Designing a minibinder against a Bacteroidota sigma factor

The target is a sigma-70 family RNA polymerase sigma factor from Bacteroidota, or possibly one domain of it. Sigma factors direct bacterial RNA polymerase to promoters.

Target sequence: MSSHLSENEVIAGIKRHDVRILESIYRKHYPIIEAFVLHNNGSREEARDVFQEAMIIIYNKSRAGALELRCRFGTYLYAVCKKIWMQERRKYSLHLDLLKKKPLVVHDSGPEQDLLLQKYARKLFDKHFAALSPDCQQILQMYFNELSVEQIRAAMNYKNQHHAADRKYRCKKSLIKRIMNDPLFERIQNEQR

The site is largely helical, with hydrophobic side chains bordered by charged and polar ones. A 63-residue minibinder lays two helices against it.

Starting binder sequence: MSSDSDSSRHLMMIDVVYEMVEEVEEKISSSSDDDDDDVDELESMLSLALRILFALLSSYISQ

Here is the predicted structure of the unmutated complex.
Amino acid sequence: MSSHLSENEVIAGIKRHDVRILESIYRKHYPIIEAFVLHNNGSREEARDVFQEAMIIIYNKSRAGALELRCRFGTYLYAVCKKIWMQERRKYSLHLDLLKKKPLVVHDSGPEQDLLLQKYARKLFDKHFAALSPDCQQILQMYFNELSVEQIRAAMNYKNQHHAADRKYRCKKSLIKRIMNDPLFERIQNEQR
Amino acid sequence: MSSDSDSSRHLMMIDVVYEMVEEVEEKISSSSDDDDDDVDELESMLSLALRILFALLSSYISQ
Repeated sequence: MSSHLSENEVIAGIKRHDVRILESIYRKHYPIIEAFVLHNNGSREEARDVFQEAMIIIYNKSRAGALELRCRFGTYLYAVCKKIWMQERRKYSLHLDLLKKKPLVVHDSGPEQDLLLQKYARKLFDKHFAALSPDCQQILQMYFNELSVEQIRAAMNYKNQHHAADRKYRCKKSLIKRIMNDPLFERIQNEQR
Repeated sequence: MSSDSDSSRHLMMIDVVYEMVEEVEEKISSSSDDDDDDVDELESMLSLALRILFALLSSYISQ
């Protein structure tokens, strides 16, 4: 049963070059990095390079004792990967400007566009979270505060963990479905152009 | 006015969008020889979800 390693266990495994933990990190997280890179006009080779560079940076921080996560490891890893990718794309875009008339459009919108996307995401989340049933709001709040399924079961006074896990899954799916079907979400897609 | 509450909500949003990306990725991977319009819609959803996810992650790095 290795479905959930603590963030400290992950960091310790990175520091030790624990092959099992490194493989678990790659298997779980690399597909998202690859999807991001491919959707931003990158190659699979570039995705592998970005992921590997990110892991090296994280390893060096963990060895130096400078790594203390205030979020999930995957969240941190993706943030590091994005930074590496955008930095490499700035170099590539500048090079293309020197050789061509048309710069390659990079989907790094800069700080102002990131803040706008964050504002829209917050608006969608707040709207649809508030529209959930009261028990779904309670369950998801506990889940987001990283309470275990057993802690959710106990707090909601459910009869068993399977019921609590099923309710959590359905509540999260309901929220996702509401957000994805919102007209504002479709509008953001259209403003992509 | 609490910065911890805002940070907790920000991380909740990241987790939700991350799940959206995983779900869309799975649907695209299991969608072979199906309707091309369905795949195009899924790819558009994936692109937007990825943009939102990485926009939300930007503020974490700047800390």

Every structure here, and every gain, loss or lack of change, is estimated by computation rather than measured.

At the start, binder M12 and M13 lie against target F125, binder M20 and L48 against target F185, and binder D15, E19 and E23 pair with target K172 or K173. Other contacts reach the target's N-terminal half, around its Y78. Each round makes one or more replacements in the baseline, the best binder so far.

1. The first round combines L57V and Q63H. Binder L57, on helix 2, touches target T75, Y78 and A79, while the terminal Q63 has no stable partner. Predicted affinity is about the same, and the baseline stays. Neither new residue keeps a target contact, which suggests that the leucine's packing contributes little.

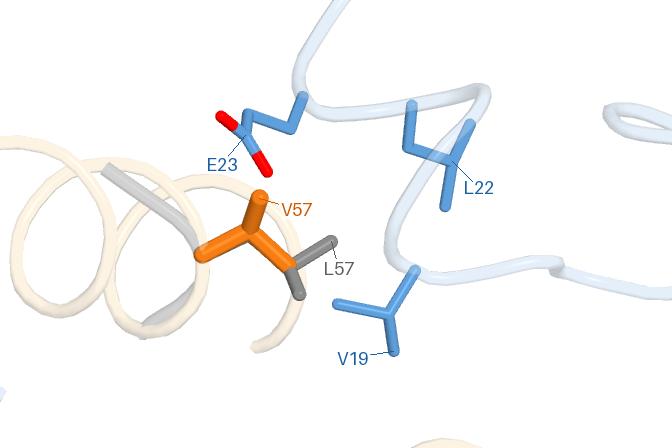
L57V with target V19, L22 and E23; in the close-ups, the old side chain is gray, the new one orange and target residues blue. Only one of the repeated predictions is pictured each time, with dashes for its possible hydrogen bonds; the description keeps to bonds found in a majority of the models.

2. Next come M12I, D15L and L46I. Binder M12 rests on target F125 and F144, and binder L46 on target H39. Binder D15 forms salt bridges with target R72 and K172 and a hydrogen bond with Y143. The predicted effect is negative, so the set is dropped. The variant cannot be placed reliably. Lost charge pairing or a poorly fitting branched isoleucine could be responsible, but the replacements are not separated.

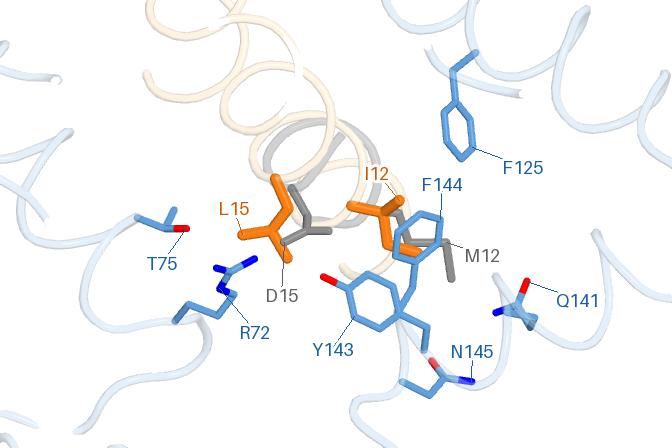
M12I and D15L, overlaid near target R72, F125, Y143 and F144.

3. V17Y replaces a helix 1 valine that has no lasting contact with the target. Predicted affinity is much higher, and this becomes the baseline. The tyrosine lies against target A121 and I179 and hydrogen-bonds to the A121 backbone. Its ring probably fills hydrophobic space beyond valine's reach, while its hydroxyl finds a polar partner. Neighbouring binder V16 also gains contact with target L175.

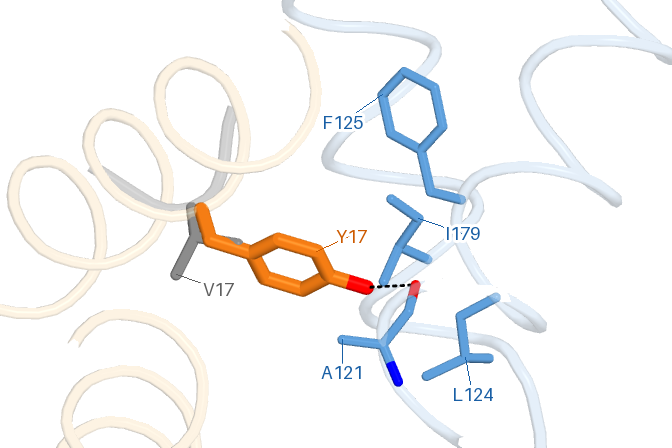
V17Y among target A121, L124, F125 and I179.

4. F54W enlarges a helix 2 ring that touches target F36, Y78 and K82. The predicted effect is neutral, and F54 stays. Tryptophan exchanges target Y78 for C81 and keeps the other partners, so the larger ring seems only to trade one contact for another.

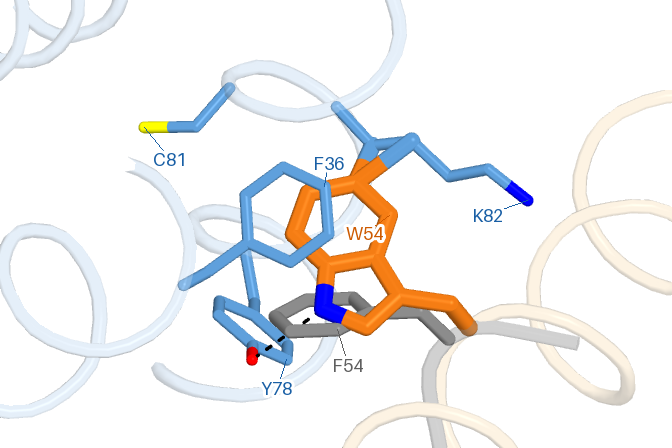
F54W beside target F36, Y78, C81 and K82.

5. M13F puts a ring in place of a helix 1 methionine lying on target R122 and F125. Predicted affinity is much lower, and M13 is retained. No dependable model of the complex emerges. A plausible reading is that flexible methionine fits a space that cannot take a rigid, wider ring.

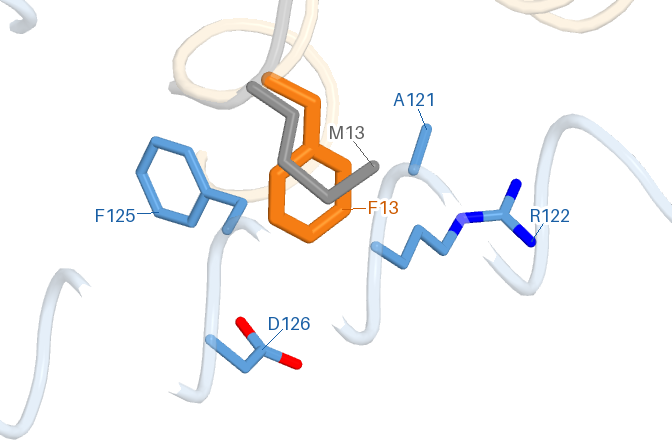
M13F with target A121, R122, F125 and D126.

6. Y18R changes a helix 1 tyrosine that hydrogen-bonds to target H29 and leans on target Y78. The predicted effect is positive, and R18 joins the baseline. The pose shifts: binder R18, V21 and E22 meet target H17, while binder F54 leaves target F36, Y78 and K82. The gain may come from this rearrangement as a whole, since the arginine forms no salt bridge that would explain it.

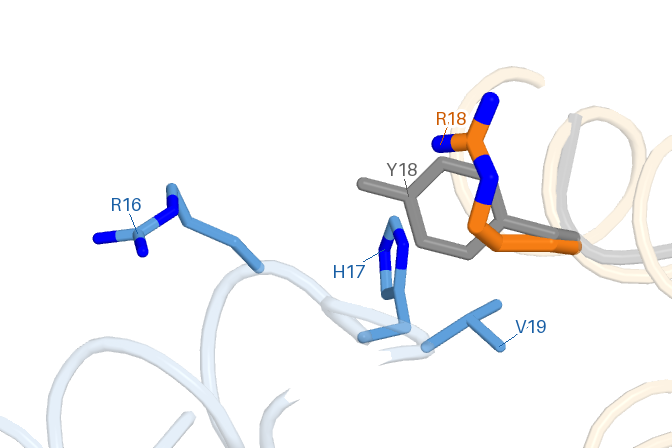
Y18R, overlaid near target R16, H17 and V19.

7. R9Y replaces a helix 1 arginine that touches target F125 and forms a salt bridge with target D126. Predicted affinity hardly moves, so the baseline keeps R9. Tyrosine lies along target R122, F125 and D126 and hydrogen-bonds to D126. The added packing may roughly repay the lost charge pair.

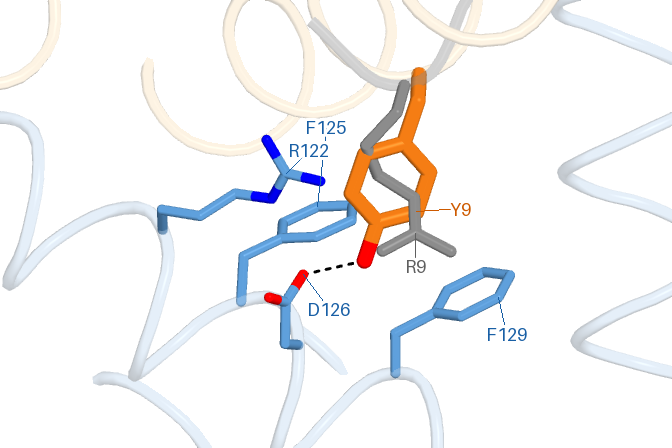
R9Y against target R122, F125, D126 and F129.

8. E25A shortens a helix 1 glutamate that hydrogen-bonds to target H17 and Y59 and touches target R63. The predicted effect is neutral, and the replacement is not kept. Alanine still contacts target Y59 and R63, so the glutamate's hydrogen bonds appear dispensable, as is common where water competes for them.

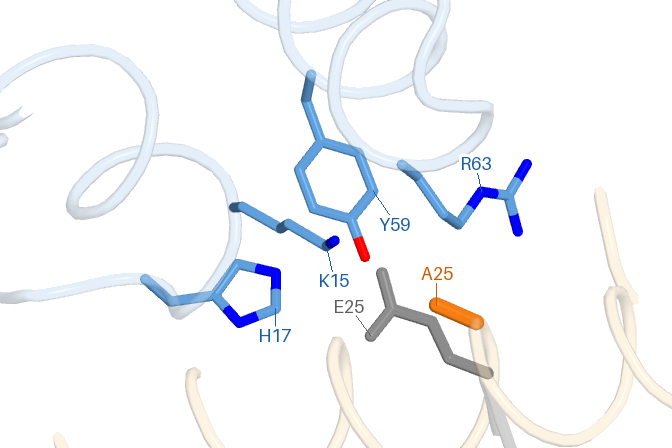
E25A near target K15, H17, Y59 and R63.

9. R9L, M12L and Y17E all fall on helix 1. Binder R9 pairs with target D126, binder M12 sits among target F125, F129, Q141 and F144, and binder Y17 meets target A121 and I179. The predicted effect is strongly negative, and all are discarded. No reliable pose is found. Putting a charge in the tyrosine's hydrophobic niche is a likely cost, although either leucine may contribute.

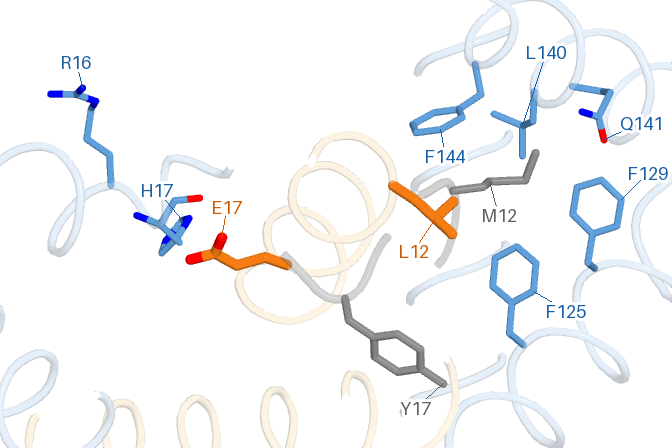
M12L and Y17E, overlaid with target H17, F125, F129 and F144.

10. This round tries L11I, E25M and S58R. Binder L11 only grazes target F144, as binder S58 does target Y26 and R48, while binder E25 bonds to target H17 and Y59. Predicted affinity is essentially unchanged, and the baseline stands. In a shifted pose, the methionine reaches target P31 and A35, and the other new residues remain peripheral. Contacts gained seem to offset those lost around target H17.

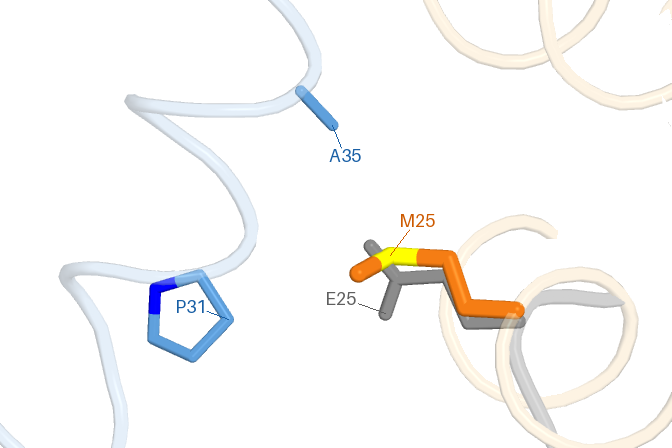
E25M, overlaid beside target P31 and A35.

11. E23D trims a helix 1 glutamate that pairs with target K173 and touches target I176. There is no appreciable predicted effect, and the glutamate stays. Aspartate loses target I176 but keeps the salt bridge, suggesting that side-chain length matters little here when the charge is preserved.

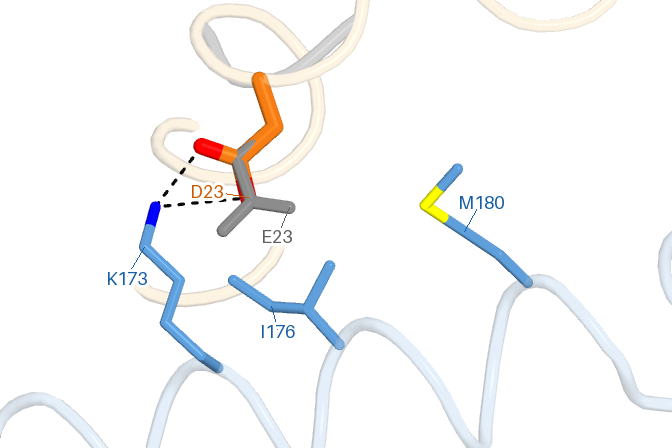
E23D with target K173, I176 and M180.

12. D40Y, E41S and L57E alter helix 2. Binder D40 brushes target R193, binder E41 bonds to target Q189 and R193, and binder L57 now touches target L22. Predicted affinity stays level, and none is adopted. The pose shifts, and none of the new residues holds a target contact. The old interactions may be minor, or compensated by new packing at target D114 and Q118.

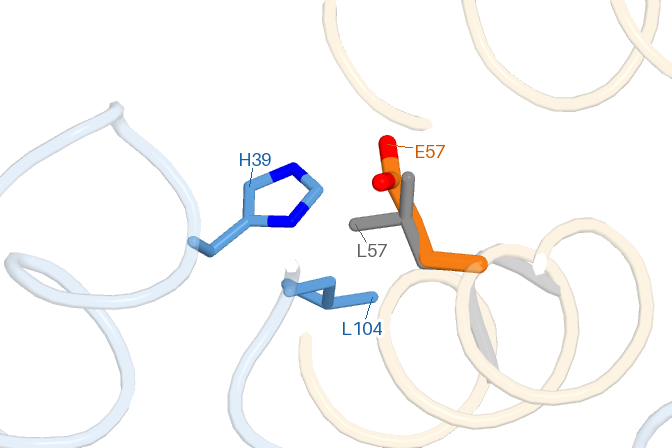
L57E, overlaid near target H39 and L104.

13. I52V removes one carbon from a helix 2 side chain that touches target L117 and A121. Predicted affinity is lower, so the baseline is unchanged. Valine no longer reaches target A121, and binder E41 and S44 lose their links to target R193. The smaller residue probably leaves a hydrophobic space underfilled.

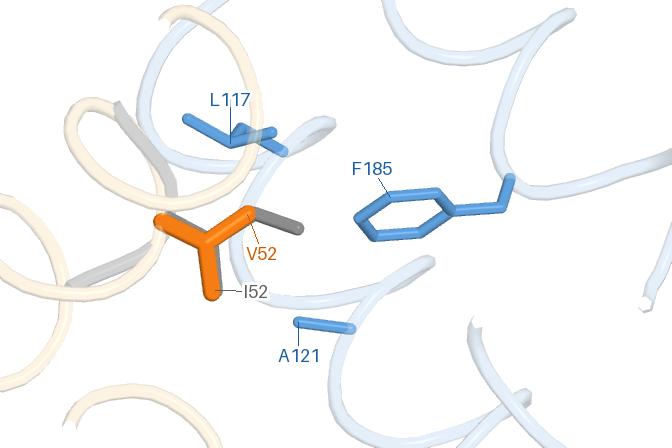
I52V beside target L117, A121 and F185.

14. L11K puts a charge on helix 1 where leucine just skims target F144. The predicted effect is neutral, and L11 remains. Lysine forms a salt bridge with target E146, but such a pair at the rim likely gains little over leaving both charges in water.

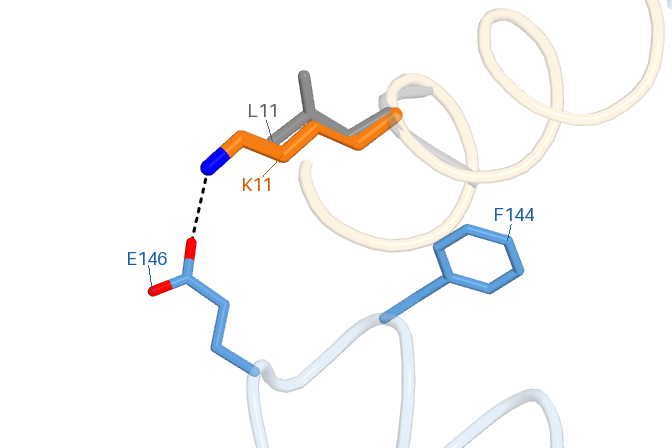
L11K with target F144 and E146.

15. R9Y returns alongside L46A and R51E. Binder R9 contacts target F125 and D126. On helix 2, L46 touches target R63, and R51 touches target I56 and bonds through its backbone to target Q52. Predicted affinity is far lower, and the set is rejected. The complex cannot be modelled with confidence. Since R9Y alone is neutral, suspicion falls on the shortened leucine, the charge reversal or the combination.

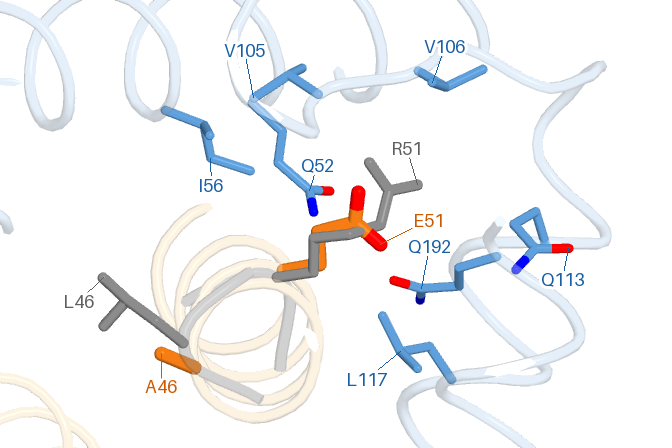
R51E and L46A, overlaid with target Q52, I56, L117 and Q192.

16. R9Y is now combined with V24L and L50Y. Binder R9 pairs with target D126, binder V24 scarcely reaches target M180, and binder L50 rests on target Y59. The predicted effect is positive, and all three enter the baseline. Binder Y9 repeats its round 7 contacts, L24 settles against target M180, and Y50 meets target I56. Improved packing is a reasonable explanation. R9Y alone is neutral, so the gain probably needs at least one of the others.

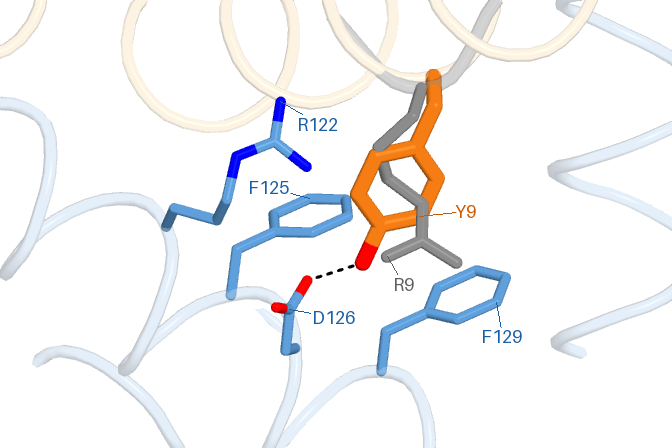
R9Y among target R122, F125, D126 and F129.

17. M20V, R51T and L57N are made together. Binder M20 nestles among target I176, I179, M180 and F185. Binder R51 touches target L117 and hydrogen-bonds to target Q192, and binder L57 touches target L22. Predicted affinity comes out lower, and the baseline holds. The pose shifts, with valine keeping only target M180, threonine only target L117, and asparagine no stable partner. Losing methionine's reach into the hydrophobic patch is a plausible cause, though it is not tested alone.

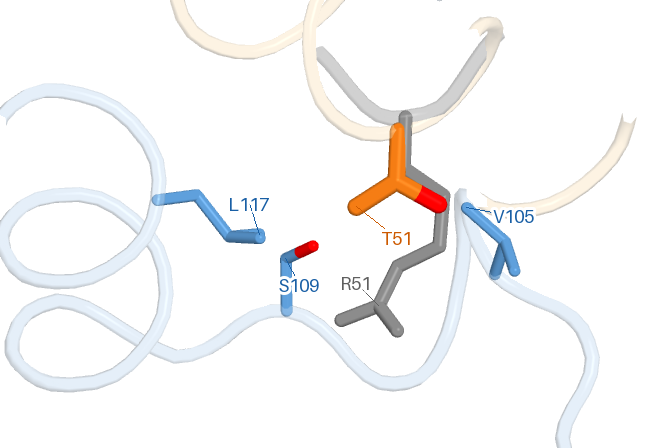
R51T, overlaid near target V105, S109 and L117.

18. I52F and L57Q change two helix 2 residues, the first touching target L117 and A121 and the second target L22. Predicted affinity is higher, and both are carried forward. In a shifted pose, phenylalanine keeps the isoleucine's partners and adds target Y120, L124, F185 and I188, while glutamine makes no lasting contact. Fuller occupation of this pocket would fit the loss seen with valine, although the two replacements are not separated.

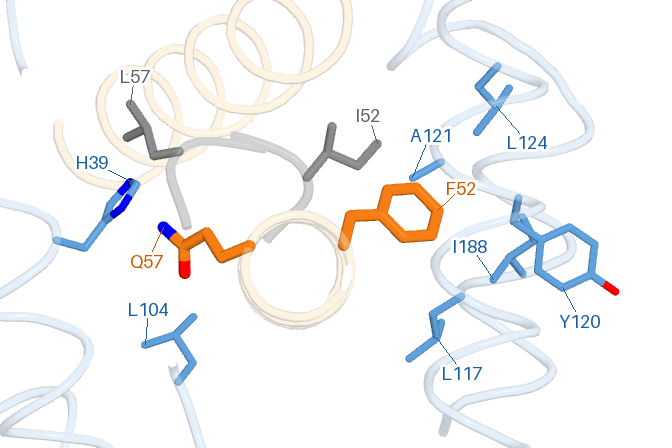
I52F and L57Q with target H39, L104, L117, Y120, A121, L124 and I188.

The best design overall is that of round 18, carrying R9Y, V17Y, Y18R, V24L, L50Y, I52F and L57Q. Its predicted affinity is much higher than that of the starting binder, and its interface is modelled with confidence.

Final binder sequence: MSSDSDSSYHLMMIDVYREMVEELEEKISSSSDDDDDDVDELESMLSLAYRFLFALQSSYISQ

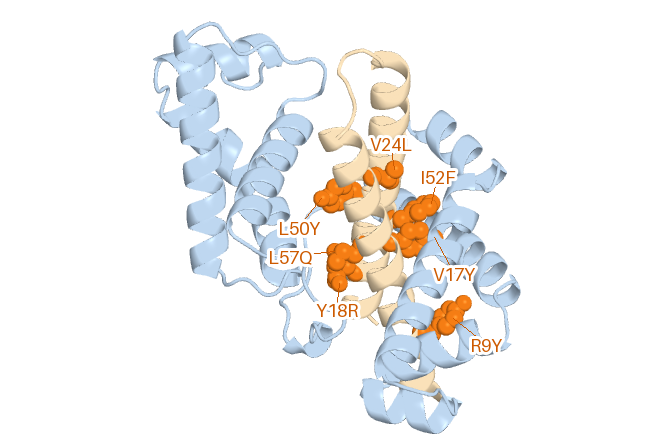
The whole final complex, with the target pale blue, the binder pale orange and side chains that differ from the start as orange spheres.

For this target, the predictions favor a binder that fills the hydrophobic surface formed by target A121, F125, F144, I179, M180 and F185. The clearest preference is for tyrosine at binder position 17, offering both a ring and a hydrogen bond to the target backbone. Around it on helix 1, the favored design has flexible methionines at 12, 13 and 20 and leucine at 24. On helix 2, it has M45, L48 and a large hydrophobic residue at 52. Arginine is preferred to tyrosine at binder position 18, though its contact with target H17 does not persist in the final model.

At the edges, binder acids at 15, 19 and 23 complement target K172 and K173. Binder positions 11, 25 and 57 tolerate varied side chains, position 9 accepts arginine or tyrosine, and an extra salt bridge from position 11 brings no predicted gain. Contacts with the target's N-terminal half change from pose to pose and look like a poor foundation.

The predictions argue directly against phenylalanine at binder position 13 and valine at 52. With less certainty, because these replacements come in groups, they also disfavor a negative charge at 17 or 51, removing the acid at 15, shrinking L46, and exchanging M12 or M20 for a branched side chain.